# Minibinder variants against archaeal translation initiation factor 1A

The target is translation initiation factor 1A from Archaea.

Target sequence: MGKRQIKNESALKKIKLPETQEEMFGRVIKMMGGENVMVKCSDNIARRGRIRGKLKRRVWIRDNDVVIIAPWEFGKEQRGDILWRYTLPQVDWLKQNKYIPLDF

Starting binder sequence: QEEEELEKAYKKMKKAFKLLRKLKLPEAYQKFHFEYLRAKRAGKNKLKELKKVYKKMKKFLKKVLSQ

Here is the predicted structure of the unmutated complex.
């Protein structure tokens, strides 16, 4: 039995981007267990990223995933919240459209 | 006084980044955003470095919008 292809082009047309200048891209360096990952952020700072709520229940975050992270404020900037995880095709799209560098 | 100037700078830059998004200039956004993030880590020189980045953004946007 083959699967019937169902195209949801609206789901693929809008790739989430950092919404404020405080949010940034990062790459997961390692899983830290539980709800945390270590992320090398686009400012070259490694941060402990916390996976929250809806994202935790909907996606599986792995080593080398590209994410959106929002650093915590006021003395806790080495930690942050993980806001989104990109699939590999989405990462390719981000690179092709120059939202992140090709060598990210 | 410096805190007030920092808040003013953050506000101006927020508007500039939003405009770069609206204009669909992702390469410019990426470059200025990296500079912004580095400026935030400049310690004592944070305000000075943020103002430098904003000045570059403003100059770039003036150029783009005059075309």
């Amino acid at each position: 039995m083959g699967k019937r292809q169902i195209k949801n082009e609206s789901a693929l047309k809008k790739i989430k981007l950092p919404e404020t200048q405080e949010e940034m891209f990062g790459r997961v360096i390692k899983m830290m267990g539980g709800e945390n990952v270590m992320v090398k952020c686009s400012d070259n700072i490694a941060r402990r990223g916390r996976i929250r709520g809806k994202l935790k229940r909907r996606v599986w975050i792995r080593d080398n995933d590209v994410v959106i992270i929002a650093p915590w404020e006021f003395g806790k900037e080495q930690r942050g919240d993980i806001l989104w995880r990109y699939t590999l095709p989405q990462v390719d799209w981000l690179k092709q459209n120059k939202y992140i560098p090709l060598d990210f | 006084q410096e805190e007030e100037e920092l808040e003013k700078a953050y506000k101006k830059m927020k508007k500039a980044f939003k405009l770069l998004r609206k204009l669909k200039l992702p390469e410019a956004y990426q470059k200025f955003h990296f500079e912004y993030l580095r400026a935030k880590r400049a310690g004592k020189n944070k305000l000075k470095e943020l103002k430098k980045v904003y000045k570059k953004m403003k100059k770039f946007l003036k150029k783009v919008l005059s075309q």

All structures and binding outcomes described here are computational predictions, and none has been measured.

## Binder helix 2 and the target loops opposite it

The first variant makes three changes to the starting binder, Phe34→Val/Leu37→His/Lys55→Arg. In helix 2, Phe34 rests against the target's Asp43 and Leu37 against its Met24 and Asp43, while Lys55 in helix 3 has no lasting target contact.

Predicted affinity rises, and this variant becomes the parent, the design on which further changes are built and compared. His37 keeps leucine's partners, reaches target Glu22 and hydrogen-bonds to the backbone of target Gln21. Val34 only grazes the target, and Arg55 stays clear. Elsewhere, binder Tyr10 and Gln30 lose backbone hydrogen bonds, and Gln30 leaves target Ile100. Histidine's polar ring plausibly suits this partly acidic surface, although no change is tested alone.

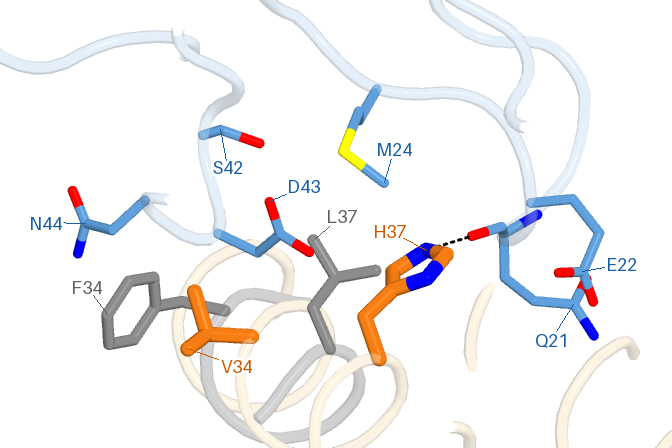
Leu37→His and Phe34→Val, with old side chains in gray, new ones in orange, and target residues including Gln21, Glu22, Met24 and Asp43 in blue. Only one of the repeated predictions is pictured each time, with dashes for its possible hydrogen bonds; some don't hold up in repeat predictions, and the text doesn't count them.

Arg21→Leu/Tyr29→Met/His37→Pro replaces that histidine and two other residues. Arg21, in helix 1, lies against target Leu17 and hydrogen-bonds to the Pro18 backbone, while Tyr29 skims target Thr20 and Gln21. The modelled interaction gets much weaker, and the binder has no reliable placement. Leucine and proline cannot supply the side-chain hydrogen bonds they displace, and a mid-helix proline probably distorts helix 2.

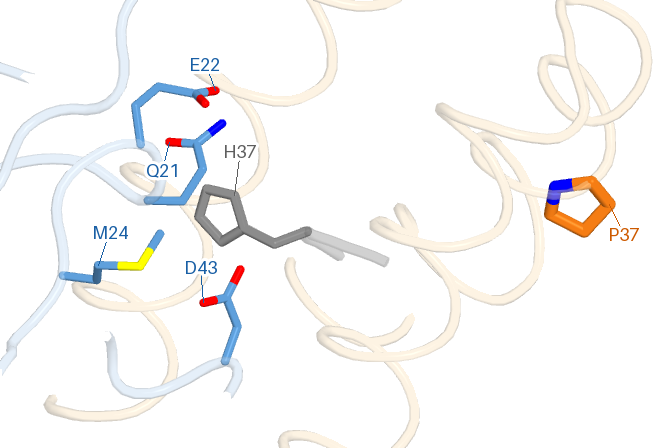
His37→Pro, overlaid on the parent's pose, with target Gln21, Glu22, Met24 and Asp43.

In Pro26→Val/Glu27→Asp/Val34→Leu, two changes fall at the start of helix 2, where Pro26 contacts target Lys98 and Tyr99 and Glu27 contacts Lys98. Val34 is marginally in touch with target Ser42 and Asp43. Predicted affinity falls sharply. Leu34 meets Asp43, but Val26 keeps only Tyr99 and the shorter Asp27 hardly reaches Lys98. Loosening the hold on this loop is a likely cause.

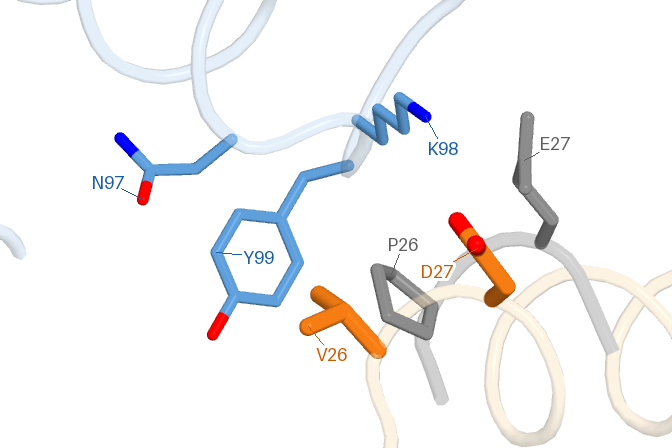
Pro26→Val and Glu27→Asp beside target Asn97, Lys98 and Tyr99.

Pro26→Phe/Lys40→Asn alters both ends of the helix, replacing the proline beside target Lys98 and Tyr99 and the lysine that forms a salt bridge with target Glu22. The pair is expected to hurt badly, and no dependable pose emerges. Asparagine cannot form the salt bridge, and phenylalanine may fit poorly where a compact proline begins a helix. Either could be responsible.

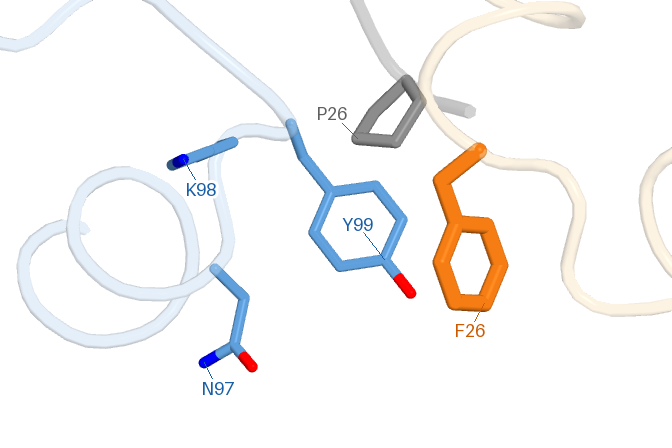
Pro26→Phe beside target Asn97, Lys98 and Tyr99.

## Binder Tyr36 and its neighbours

Tyr36→Lys is a single change. The parent's tyrosine lies against target Gln21 and Glu22 and hydrogen-bonds to the latter. Predicted affinity decreases steeply, leaving the binding mode uncertain. A positive charge might seem to suit a nearby glutamate, but a flexible lysine apparently cannot replace a broad ring that holds a hydroxyl in position.

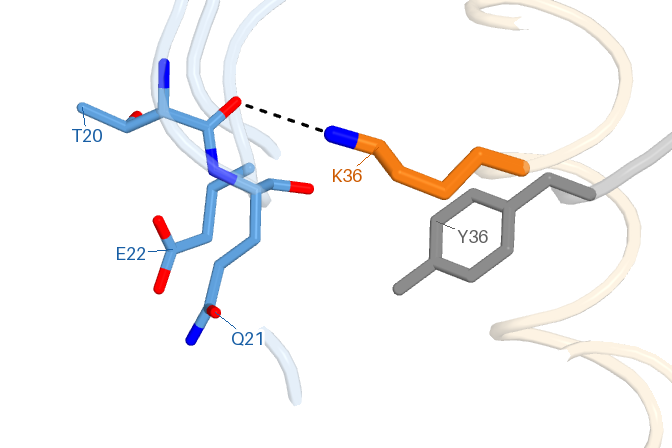
Tyr36→Lys with target Thr20, Gln21 and Glu22.

Tyr36→Glu/Arg41→Ile exchanges the same tyrosine together with Arg41, which forms a salt bridge with target Asp43, contacts Ile45 and sits near the like-charged Arg47. The predicted effect is strongly negative, with no trustworthy pose. Besides removing the ring, the variant would put an acid near target Glu22 and give up the Asp43 charge pair, probably outweighing any relief from repulsion by Arg47.

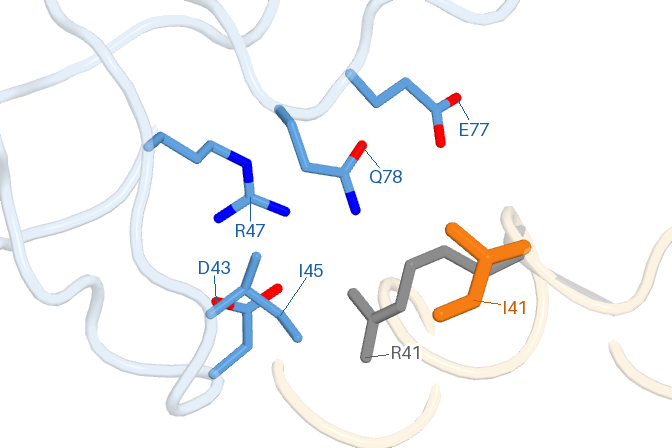
Arg41→Ile, overlaid on the parent's pose, with target Asp43, Ile45 and Arg47.

Tyr36→Gln/His37→Ser puts neutral polar residues at the adjacent positions that contact target Gln21 and Glu22, with His37 also covering Met24 and Asp43. The modelled interaction gets far weaker, and the binder finds no well-defined position. Both replacements can hydrogen-bond, which suggests that the reach and shape of the rings matter too.

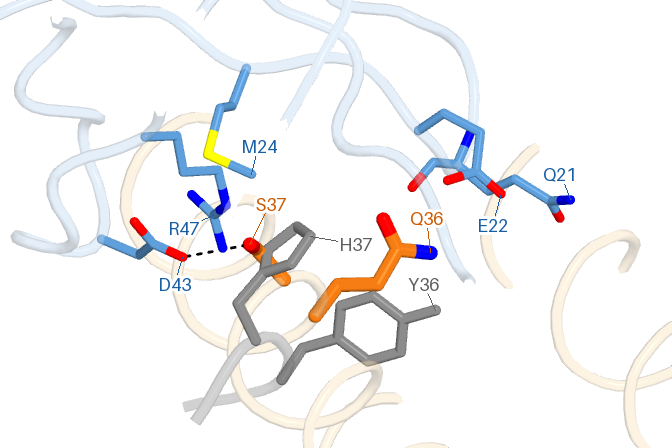
His37→Ser and Tyr36→Gln with target Gln21, Glu22, Met24 and Asp43.

## Binder positions 30 and 17

Gln30→Tyr changes a helix 2 residue that makes no consistent target contact in the parent. Predicted affinity increases, and the variant becomes the new parent. Tyr30 settles against target Ser42, Ile100, Pro101 and Phe104. Since this is the only change, the gain belongs to it, most likely because the ring covers a largely nonpolar patch that glutamine left unused.

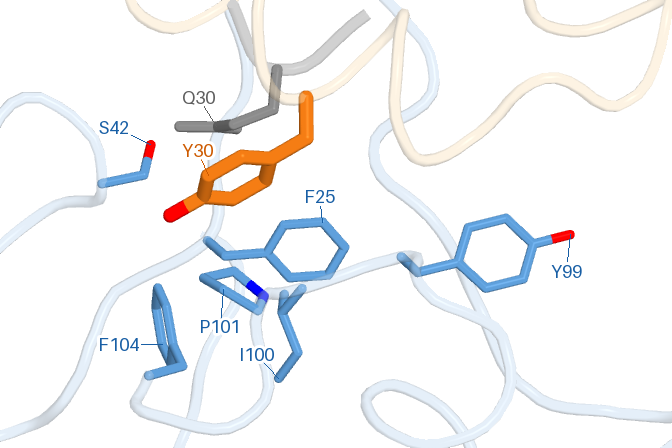
Gln30→Tyr with target Phe25, Ser42, Ile100, Pro101 and Phe104.

Phe17→Leu/Tyr36→Phe changes two residues that contact target Gln21, from helices 1 and 2 respectively. Tyr36 also hydrogen-bonds to target Glu22. Predicted affinity falls a long way. Leu17 still meets Gln21, but Phe36 only brushes it and loses Glu22. Binder Lys14, Glu27 and Val34 gain contacts, while Arg21 comes away from target Leu17. The missing hydroxyl is a plausible cause, though the loss of the ring at position 17 may matter as much.

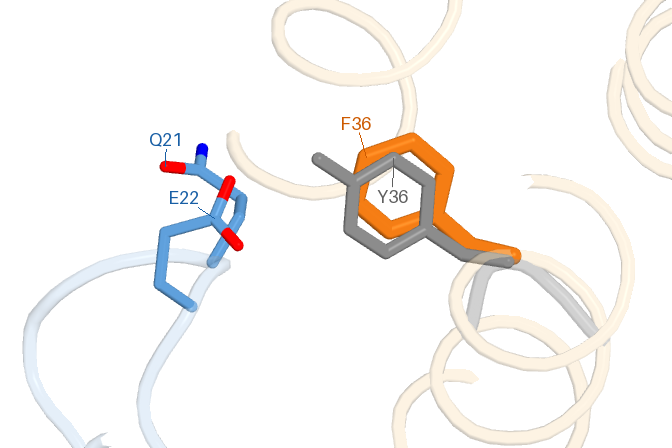
Tyr36→Phe with target Gln21 and Glu22.

Phe17→Asn alters only the helix 1 ring resting on target Gln21. This change is expected to hurt considerably. Asn17 hydrogen-bonds to Gln21, as do binder Lys14 and Tyr36, and Val34 meets target Ser42, but Arg21 again loses target Leu17. Extra hydrogen bonds on an exposed loop may gain little, since they compete with water. Both replacements at position 17 are consistent with a need for the aromatic surface, perhaps also to support Arg21.

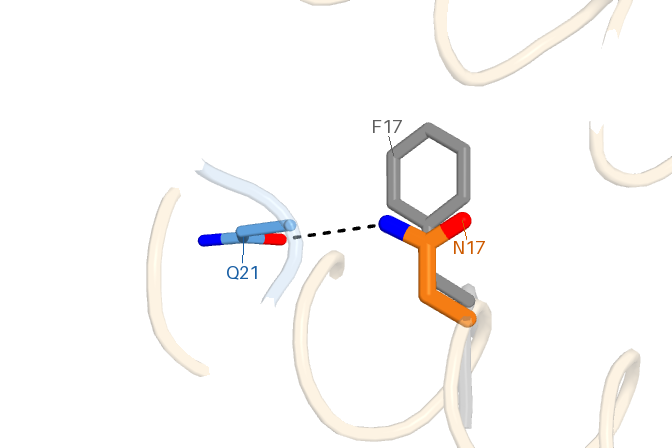
Phe17→Asn beside target Gln21.

## Binder helix 2 from Pro26 to His37

Glu27→Gln/Val34→Ile makes conservative changes at the glutamate touching target Lys98 and the valine just within reach of target Ser42. Predicted affinity is essentially unchanged, and the parent is retained. Gln27 keeps the Lys98 contact, and Ile34 makes fuller contact with Ser42. Unless the effects cancel, position 27 does not need its charge and position 34 has room for a slightly larger branched residue.

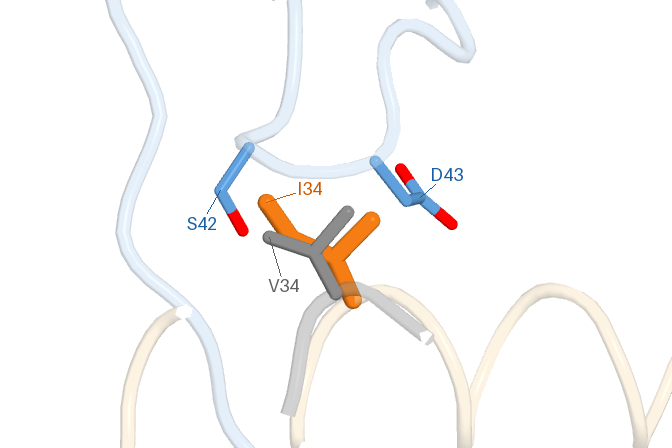
Val34→Ile with target Ser42 and Asp43.

Tyr10→Thr/Pro26→Gln/Val34→His combines two peripheral positions, Tyr10 grazing target Gln21 and Val34 grazing Ser42, with the proline against target Lys98 and Tyr99. The modelled interaction gets much weaker, and the pose becomes unreliable. Pro26 had the firmest contacts, making its loss a reasonable suspect, but the histidine could also contribute.

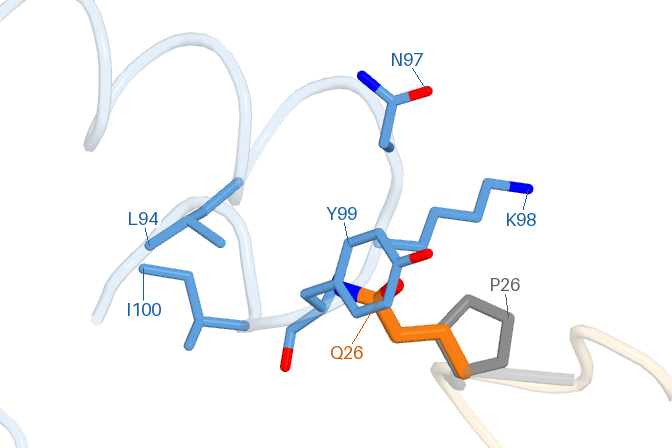
Pro26→Gln, overlaid on the parent's pose, with target Asn97, Lys98, Tyr99 and Ile100.

Tyr29→Trp/His33→Asn changes residues one helical turn apart. Tyr29 lightly touches target Thr20 and Gln21, while His33 hydrogen-bonds to the backbone of target Gln21 and Glu23 and lies against Gln21 and Met24. The predicted effect is positive, and both changes pass into the new parent.

Trp29 rests on target Pro18 and Thr20. Asn33 preserves the backbone hydrogen bonds without histidine's other contacts. Binder Val34 also closes on target Ser42, while Lys14 eases away from Gln21. The larger indole probably covers the loop better, and the smaller asparagine may help accommodate it, but their contributions cannot be separated.

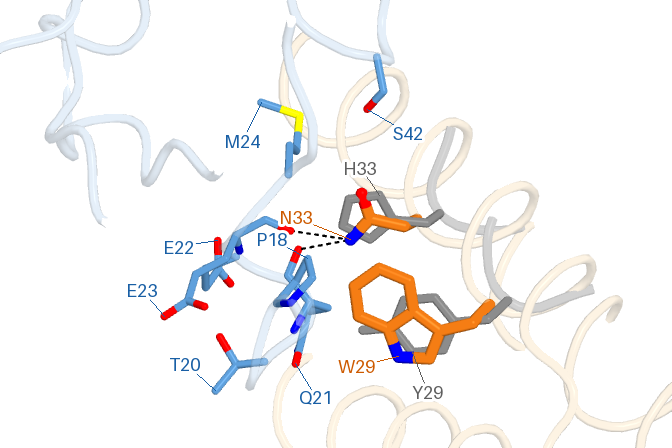
His33→Asn and Tyr29→Trp with target Pro18, Thr20, Gln21, Glu23 and Met24.

Val34→His/His37→Thr replaces the valine now against target Ser42 and the histidine that bonds to the Gln21 backbone and contacts Glu22, Met24 and Asp43. Predicted affinity decreases markedly, and no convincing complex is obtained. Threonine is probably too short to span histidine's partners, as serine may have been, and His34 could crowd the neighbouring surface.

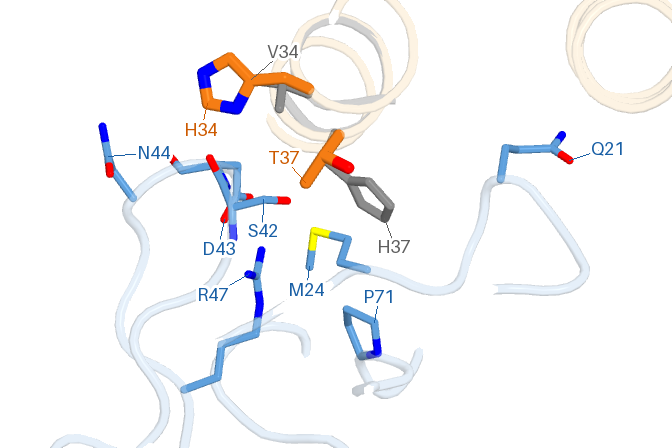
His37→Thr and Val34→His, overlaid on the parent's pose, with target Gln21, Met24, Ser42 and Asp43.

## The target-facing side of binder helix 1

Tyr10→Ala/Met13→Asp/Arg21→Ile changes two residues at the fringe of target Gln21, along with the arginine that contacts target Leu17 and bonds to the Pro18 backbone. Predicted affinity falls heavily. Ala10 and Asp13 remain marginal, whereas Ile21 makes no sustained target contact. Losing arginine's reach and hydrogen bond is the most evident explanation, although aspartate may also destabilize the helix.

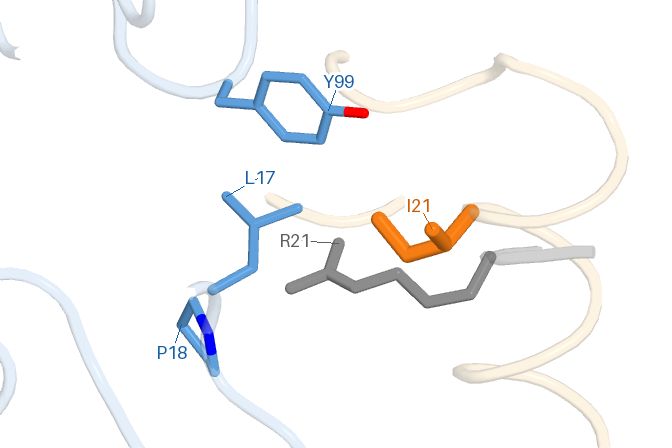
Arg21→Ile with target Leu17, Pro18 and Tyr99.

Lys14→Arg keeps the positive charge at a position only faintly touching target Gln21. The modelled interaction stays about the same, and the parent stands. Arg14 merely skims target Thr20 and Gln21, so it probably lies too far out for the difference to matter.

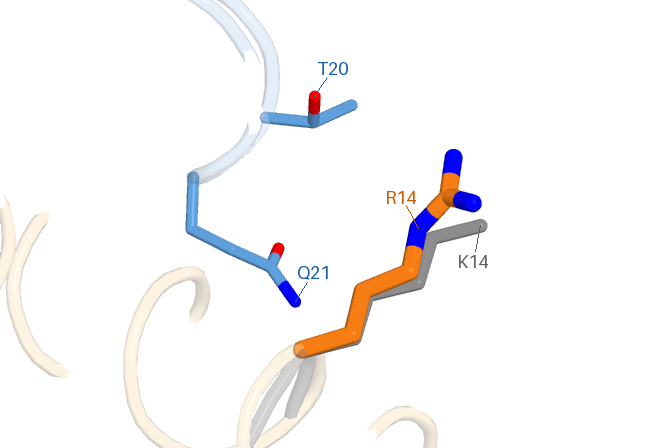
Lys14→Arg with target Thr20 and Gln21.

## The assembled interface

The best design overall carries Tyr29→Trp/Gln30→Tyr/His33→Asn/Phe34→Val/Leu37→His/Lys55→Arg. Its predicted affinity is far higher than that of the starting binder, and its interface is modelled with confidence.

Final binder sequence: QEEEELEKAYKKMKKAFKLLRKLKLPEAWYKFNVEYHRAKRAGKNKLKELKKVYRKMKKFLKKVLSQ

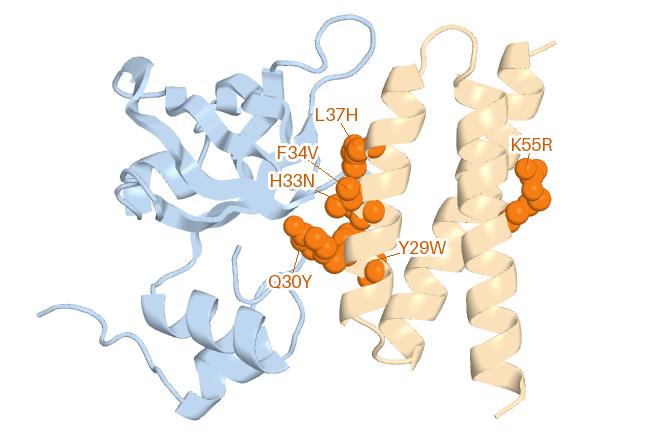
The whole final complex, with the target in pale blue, the binder in pale orange and side chains that differ from the start as orange spheres.

The predictions favor a binder that surrounds the target's Leu17 to Glu23 loop with rings and well-placed hydrogen-bonding groups. On the binder, this means an aromatic Phe17 against Gln21, a long Arg21 reaching Leu17 and the Pro18 backbone, and Trp29 over Pro18 and Thr20. Asn33 and His37 engage the loop's backbone, while Tyr36 and a positive Lys40 address Glu22.

They also favor an aromatic Tyr30 in the target patch formed by Phe25, Ser42, Ile100, Pro101 and Phe104, with a compact Pro26 against Lys98 and Tyr99. Glutamate or glutamine appears acceptable at binder position 27, valine or isoleucine at 34, and lysine or arginine at 14. Binder Arg41 contacts target Ile45, but its value is unresolved, since it lies near Arg47 and lacks the Asp43 salt bridge in the final model.

The changes the predictions most clearly disfavor are trading Phe17 for a small polar residue and Tyr36 for a flexible charged one. Replacing Pro26, shortening His37, making position 21 aliphatic, removing the Lys40 charge and placing histidine at 34 also look best avoided, although that evidence comes only from combined changes.